# Designing a minibinder against a 10 kDa chaperonin

The target is the 10 kDa chaperonin from Aconoidasida: MSSTITRKFIPLMDRILISKIVPKTTTKSGLFLPESATEPSYTGKVLAVGPGRVTSNGTKISPSVKEGDVVVLPEYGGSSLKIDGEEFFVYRDDDIIGIIKDE

The starting design is a minibinder of 91 residues: SSRSIKAIIILDENGDNHIYRMDDLSEEQQDKLEEAWARFREARDKLNGDYGSLEFYNAVIRFAADAFKVLGLEFNPEKDDEVPDIIFVED

Predicted starting complex, target first:
Amino acid sequence: MSSTITRKFIPLMDRILISKIVPKTTTKSGLFLPESATEPSYTGKVLAVGPGRVTSNGTKISPSVKEGDVVVLPEYGGSSLKIDGEEFFVYRDDDIIGIIKDE
Amino acid sequence: SSRSIKAIIILDENGDNHIYRMDDLSEEQQDKLEEAWARFREARDKLNGDYGSLEFYNAVIRFAADAFKVLGLEFNPEKDDEVPDIIFVED
Repeated sequence: MSSTITRKFIPLMDRILISKIVPKTTTKSGLFLPESATEPSYTGKVLAVGPGRVTSNGTKISPSVKEGDVVVLPEYGGSSLKIDGEEFFVYRDDDIIGIIKDE
Repeated sequence: SSRSIKAIIILDENGDNHIYRMDDLSEEQQDKLEEAWARFREARDKLNGDYGSLEFYNAVIRFAADAFKVLGLEFNPEKDDEVPDIIFVED
């Protein structure tokens, strides 16, 4: 299997396809504060976004993220999958903690 | 048509990927999926990139229902917690 830039993914409903960014574990400081150092920092890039979901009363809820966003992910959750030897993850829109904005 | 469906990826509760590649399906299944995909693509093309719309949501759900029927799988979109993680892969 090979990766191509023309491949498109269509997740179902409010599913979001994520490529996790490998966190750097090396620090320049020798000082650690337990509460600062223990906070999880999982980030990922949004590769594909589902159409959203519809509530029981018919309201359409669009996903909170878009392709290309860099997001903060929870420590747990997400379903892993392998496509062309690369690992990806599927999260529900409501489970994404936040979006990292560049200036 | 220049773009076709290539695969359907379903992630089960055990964390295993089930990849249904078009080339691996029976000729009857391929024909039925291509027909469903053609209807989906036509509906999507009319949206001019408005993928936040209810119309796009409905098109995706309709295709998912058709695809699961072809594959012999259950699909209950009204029970959101029971819908597996699914990704359609376009060529």

The binder's third strand pairs through backbone hydrogen bonds with target K8, I10 and L12. Its second helix lies against the target segment from P51 to V54, its first two strands cover target L81, and acidic side chains meet target R15. All structures and outcomes here are computed predictions, with no experiment behind them.

Each trial mutates the best design so far, called the reference. Target residues are labelled as such, and all others belong to the binder.

## The pairing strand and nearby acidic residues

Trial 1 introduces D85E and I86D, and with them in place the target is predicted to be engaged far worse than by the reference. D85 normally forms a salt bridge with target R15 and a hydrogen bond with target S79, while I86 rests against target L12. The variant has no reliable placement. A longer acid may fit poorly, or a charge beside leucine may be costly, but the two effects cannot be separated.

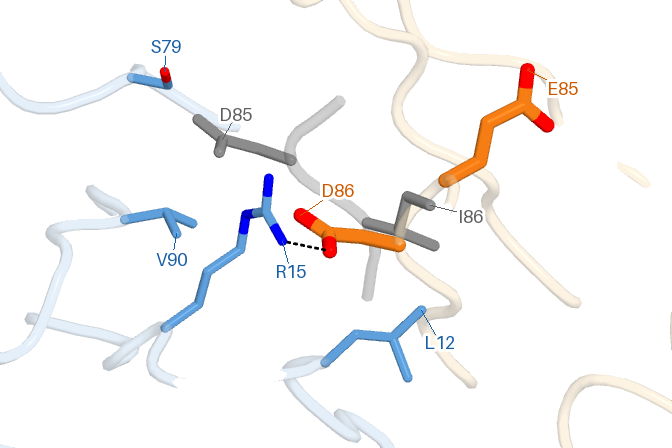
I86D and D85E near target L12, R15, S79 and V90, with old side chains gray, new ones orange and target residues blue. Dashes in these pictures mark polar contacts in a single prediction; the description keeps to bonds found in a majority of the models.

Carrying D80E and F88A in trial 2, the modelled complex appears less stable than the reference. E80 keeps its charge but trades salt bridges with target R15 and R92 for contact with target M13 and R53. A88 retains the backbone pairing with target I10, though it offers much less nonpolar surface. Either change could account for the decline.

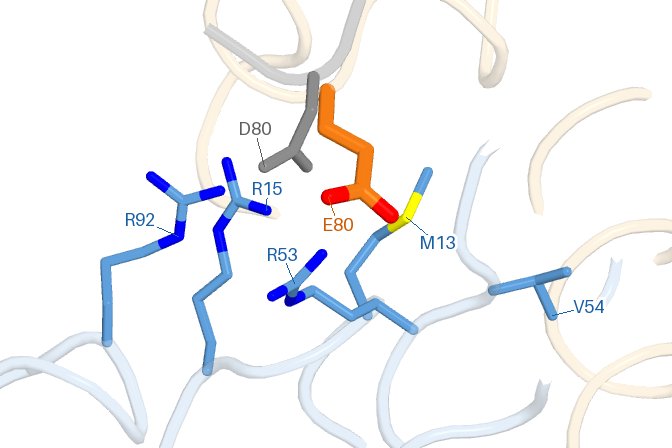
D80E with target M13, R15, R53 and R92.

## The second helix and the loop before it

In trial 3, S53W, Y57M, P77I and V83K make the predicted interaction weaker than that of the reference. W53 spreads over target P51 to V54 and target K60, while M57 and G52 both lose their hold on that lysine. I77 gives up a marginal contact, and K83 puts a charge beside the nonpolar target L12 and M13. The tryptophan may displace existing interactions as much as it adds new ones.

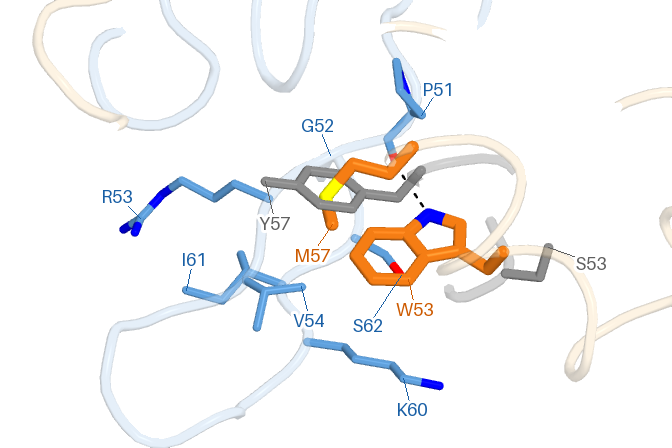
Y57M and S53W beside target P51 to V54 and K60.

Trial 4 checks G52L and A64I in silico, and the pair looks like a large downgrade. In the reference, the G52 backbone hydrogen bonds to target K60 and S62, and A64 only grazes target L12. No dependable complex emerges for the variant. Glycine may allow a loop shape that leucine resists, and isoleucine may need more room than position 64 provides.

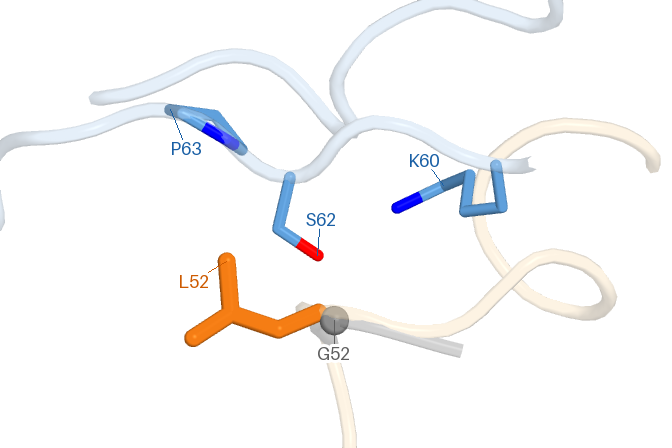
G52L near target K60, S62 and P63, with the variant laid onto the earlier design's pose.

In trial 5, L11A, Y57M and P77W make predicted binding far weaker. The reference uses L11 to cover target S79 and L81 and Y57 to cover the stretch around target G52, whereas P77 scarcely reaches target M13. The variant's position is uncertain, so a cavity left by alanine or crowding by tryptophan remains only a possibility.

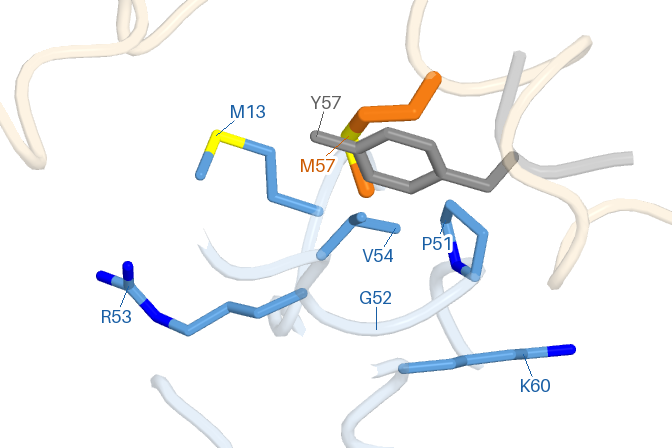
Y57M with target M13, P51 to V54 and K60.

## The surface around target F9 and V90

With L54D, I61R and I87Y in place in trial 6, predicted engagement is far worse than in the reference. I61 originally meets target M13, I87 sits against target F9 and V90, and L54 lies at the fringe near target V54. The variant finds no clear binding mode. New charges on the helix and a bulky ring on the strand could each disturb this nonpolar packing.

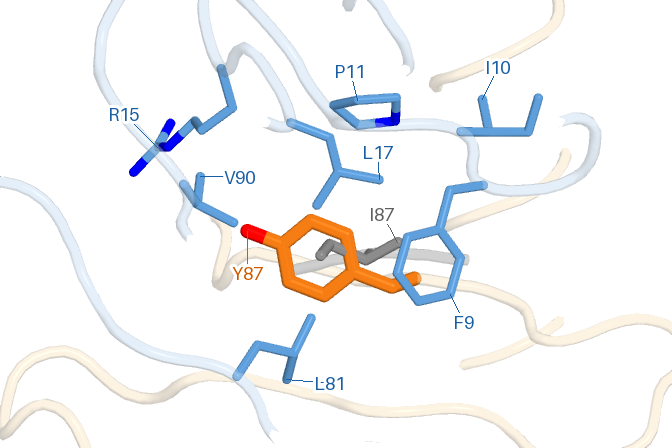
I87Y among target F9, P11, L17 and V90.

Trial 7 carries L54V and I87K, and its computed complex appears far less stable than the reference. Again the new contacts cannot be trusted. Valine is a mild change at a peripheral position, so suspicion falls more naturally on lysine, whose charge would be poorly accommodated by target F9 and V90.

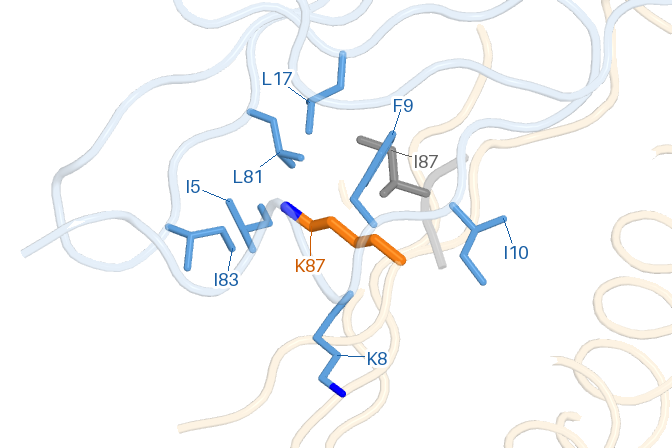
I87K with target F9, I10, L17 and L81.

Relative to the reference, N17M, L54Y, A64I and I87W in trial 8 make the predicted interaction far weaker, with no settled arrangement of the partners. N17 formerly touches target L81, while L54 and A64 contribute little contact. Tryptophan keeps position 87 hydrophobic, so shape may matter there as well as polarity. However, trials 6 to 8 all alter L54 too. The starting design remains the reference.

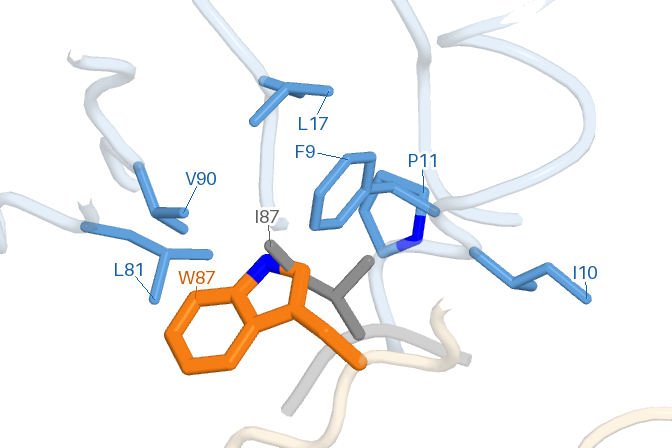
I87W among target F9, P11, L81 and V90.

## Around target R15 and P51

Trial 9 tests L11I and D85N computationally, and the result looks like an upgrade. N85 gives up the salt bridge but hydrogen bonds to target R15 and S79, and its backbone pairs with target L12. I11 stays against target L81, and the second helix gains contact with target I10 and M13. Both mutations roughly preserve size, which may let the interface adjust without disruption. Both are carried forward.

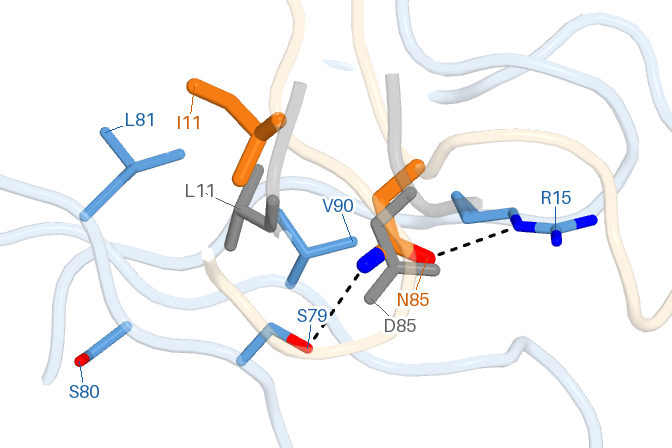
D85N and L11I beside target R15, S79, L81 and V90.

In trial 10, F56Y, Y57M and V83N make predicted binding stronger. Y56 still meets target P51, and flexible M57 covers the same target residues as the tyrosine it replaces. N83 loses packing against target L12 and M13 but keeps the backbone hydrogen bond to target R15. Elsewhere, R3 recovers contact with target K8. These contacts do not clearly explain the gain, but Y57M, present in two rejected variants, is evidently acceptable in other company. All three mutations enter the reference.

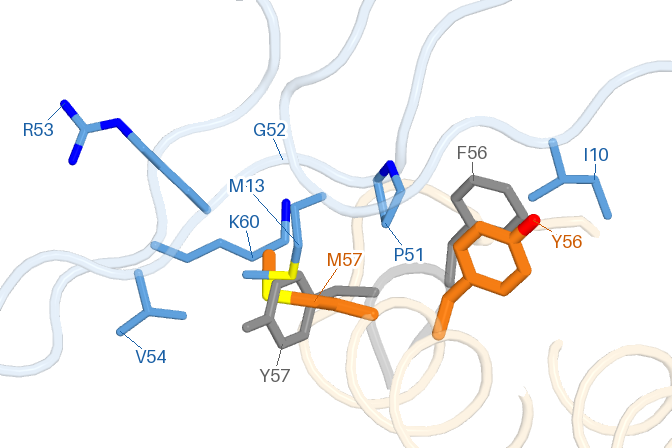
Y57M and F56Y with target M13, P51 to V54 and K60.

With S53F and F75E in trial 11, the target is expected to be engaged far worse than by the reference. F53 reaches across target P51 to V54, while E75 abandons the contact with target L12. The binder shifts, and G52 loses its hydrogen bond to target K60. That bond also disappears in trial 3, suggesting that a large ring at position 53 disturbs the loop, although removing F75 may matter as much.

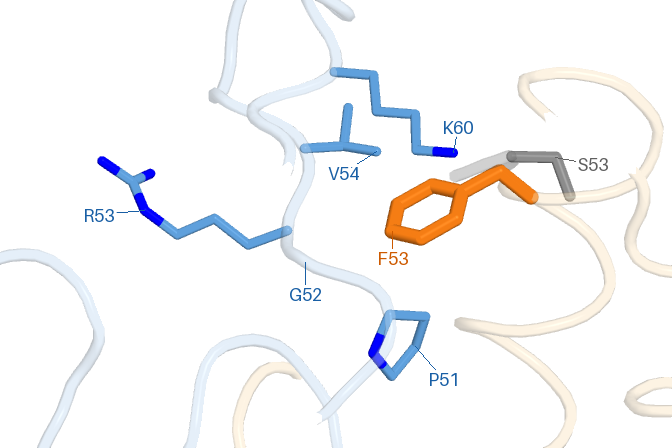
S53F near target P51 to V54 and K60, with the old binder laid onto the new pose.

Carrying E42A, V60L, P84L and N85D in trial 12, the modelled complex appears more stable than the reference. The return to D85 restores its salt bridge with target R15. L84 keeps a backbone hydrogen bond to that arginine, and D81 gains one. L60 retains contact with target I10 and P51, while position 42 stays off the interface. Replacing proline may help the chain settle around target R15, but no mutation is isolated. All four are kept.

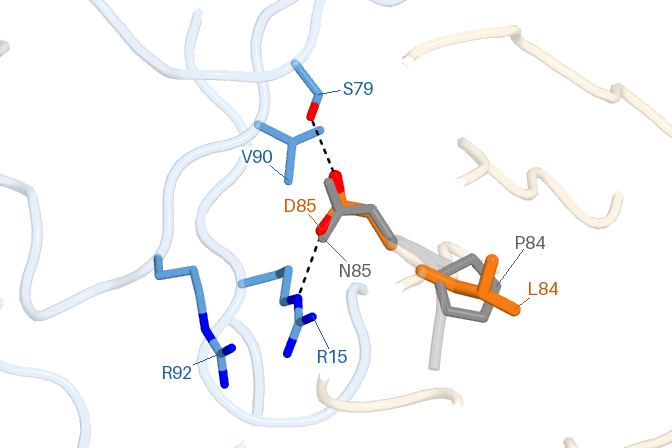
N85D and P84L beside target R15, S79, V90 and R92.

## The third helix and the ends of the chain

Relative to this reference, R3G, R21P, A64S and D81A in trial 13 make the predicted interaction far weaker. They remove the side chains that link R3 to the backbone of target T6, R21 to target D84 and D81 to target R15. The variant cannot be placed with any certainty. Lost salt bridges are a plausible cause, as is proline within a strand, where it cannot donate a backbone hydrogen bond.

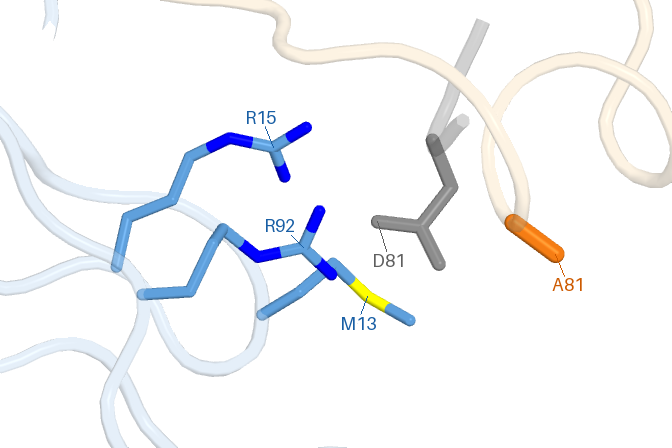
D81A with target M13, R15 and R92.

Evaluated in silico, R3Y, K69A and D81L in trial 14 look like a severe downgrade, yielding no credible bound structure. K69 has no lasting target contact in the reference. As in trial 13, both R3 and D81 are replaced, and leucine cannot reproduce the charge pairing with target R15. Their separate contributions remain unresolved.

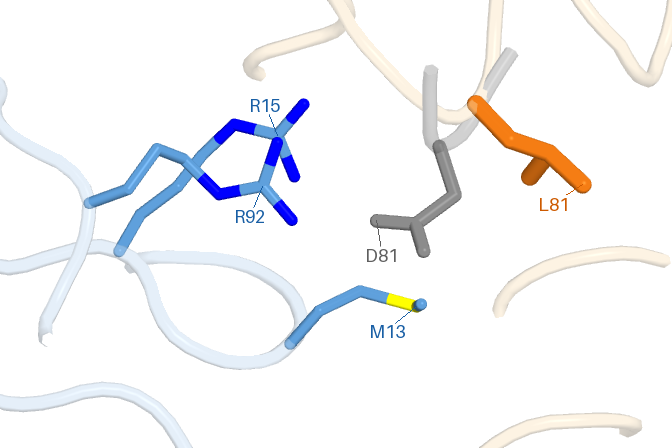
D81L with target M13, R15 and R92.

In trial 15, K6M and F88Y make computed binding far weaker. Position 6 stays clear of the target. F88 pairs with the backbone of target I10 and leans on target L12, but Y88 instead meets target R7, F9 and I83 and hydrogen bonds to target D84. I11 also loses target L81. The hydroxyl may favor a different environment at the expense of strand pairing.

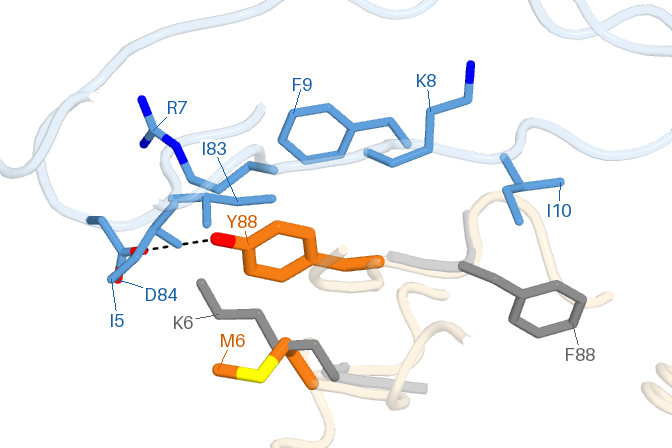
F88Y and K6M with target R7, F9, I10, I83 and D84.

With L54W, D80W, I86Y and E90I in trial 16, predicted engagement is far worse than in the reference. Y86 and I90 preserve the backbone pairing, and the tryptophans add packing against target V54, K60 and M13. However, I90 no longer lies along target K8 or complements its charge, and R3 and N17 lose hydrogen bonds to the target backbone. Added nonpolar contact apparently fails to compensate.

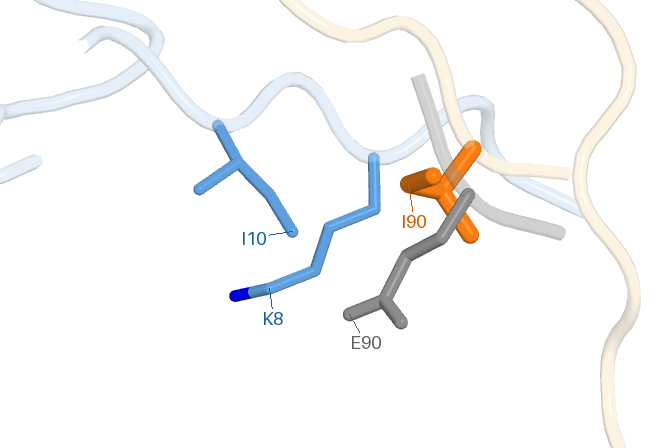
E90I beside target K8 and I10.

Carrying R3Y, K6R, N17P and D81L in trial 17, the modelled complex appears less stable than the reference. Y3 exchanges a hydrogen bond to target T6 for packing against target K8, and R6 merely brushes target D84. P17 still touches target L81 but loses the hydrogen bonds to target S80 and K82. The binder's L81 disengages from target M13 and R15. The loss of polar anchors is a likely explanation.

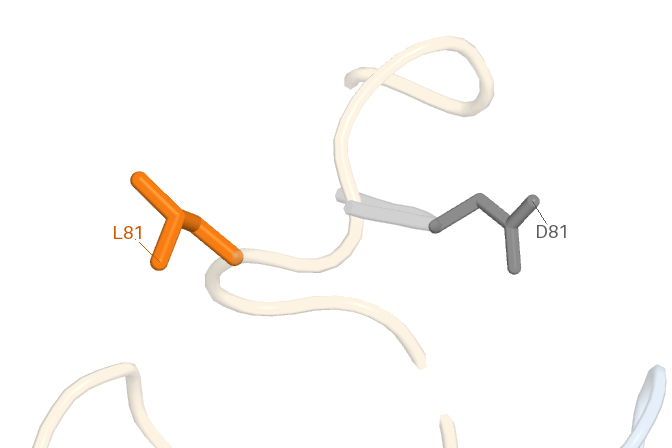
D81L with the old binder laid onto the new pose and no target residue near enough to draw.

## The interface as a whole

The best design is the reference established in trial 12, predicted to bind far better than the start and with a well-defined interface. It carries L11I, E42A, F56Y, Y57M, V60L, V83N and P84L, with position 85 returned to aspartate.

Its sequence is: SSRSIKAIIIIDENGDNHIYRMDDLSEEQQDKLEEAWARFRAARDKLNGDYGSLEYMNALIRFAADAFKVLGLEFNPEKDDENLDIIFVED

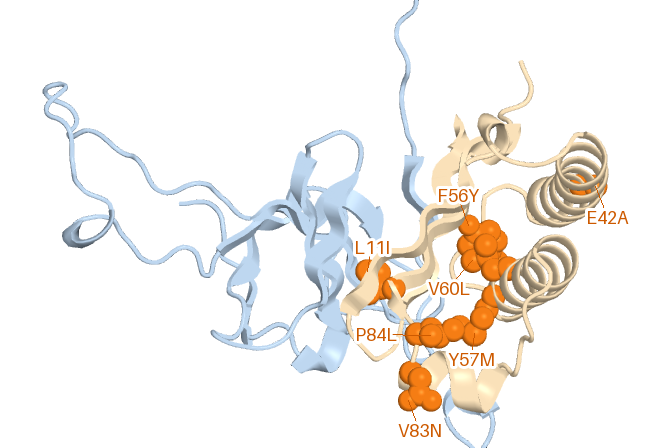
The whole final complex, with the target pale blue, the binder pale orange and side chains that differ from the start as orange spheres.

The predictions favor a binder whose strand pairs with target K8, I10 and L12, keeping isoleucine at 86 and 87, phenylalanine at 88 and glutamate at 90. On one flank, aliphatic I9 and I11 cover target L81. On the other, Y56, M57, L60 and I61 supply largely nonpolar surface for target I10, M13 and the segment beginning at target P51.

Around this core, the predictions favor well-placed polar groups: aspartate at 81 and aspartate or asparagine at 85 for target R15, arginine at 21 for target D84, and hydrogen bonds from R3, N17 and the G52 backbone. They disfavor designs with charges at nonpolar positions 61, 75, 86 or 87, large rings at 53 or 87, tyrosine at 88, or proline in the second strand. Because every trial combines mutations, these preferences are inferences from the series as a whole.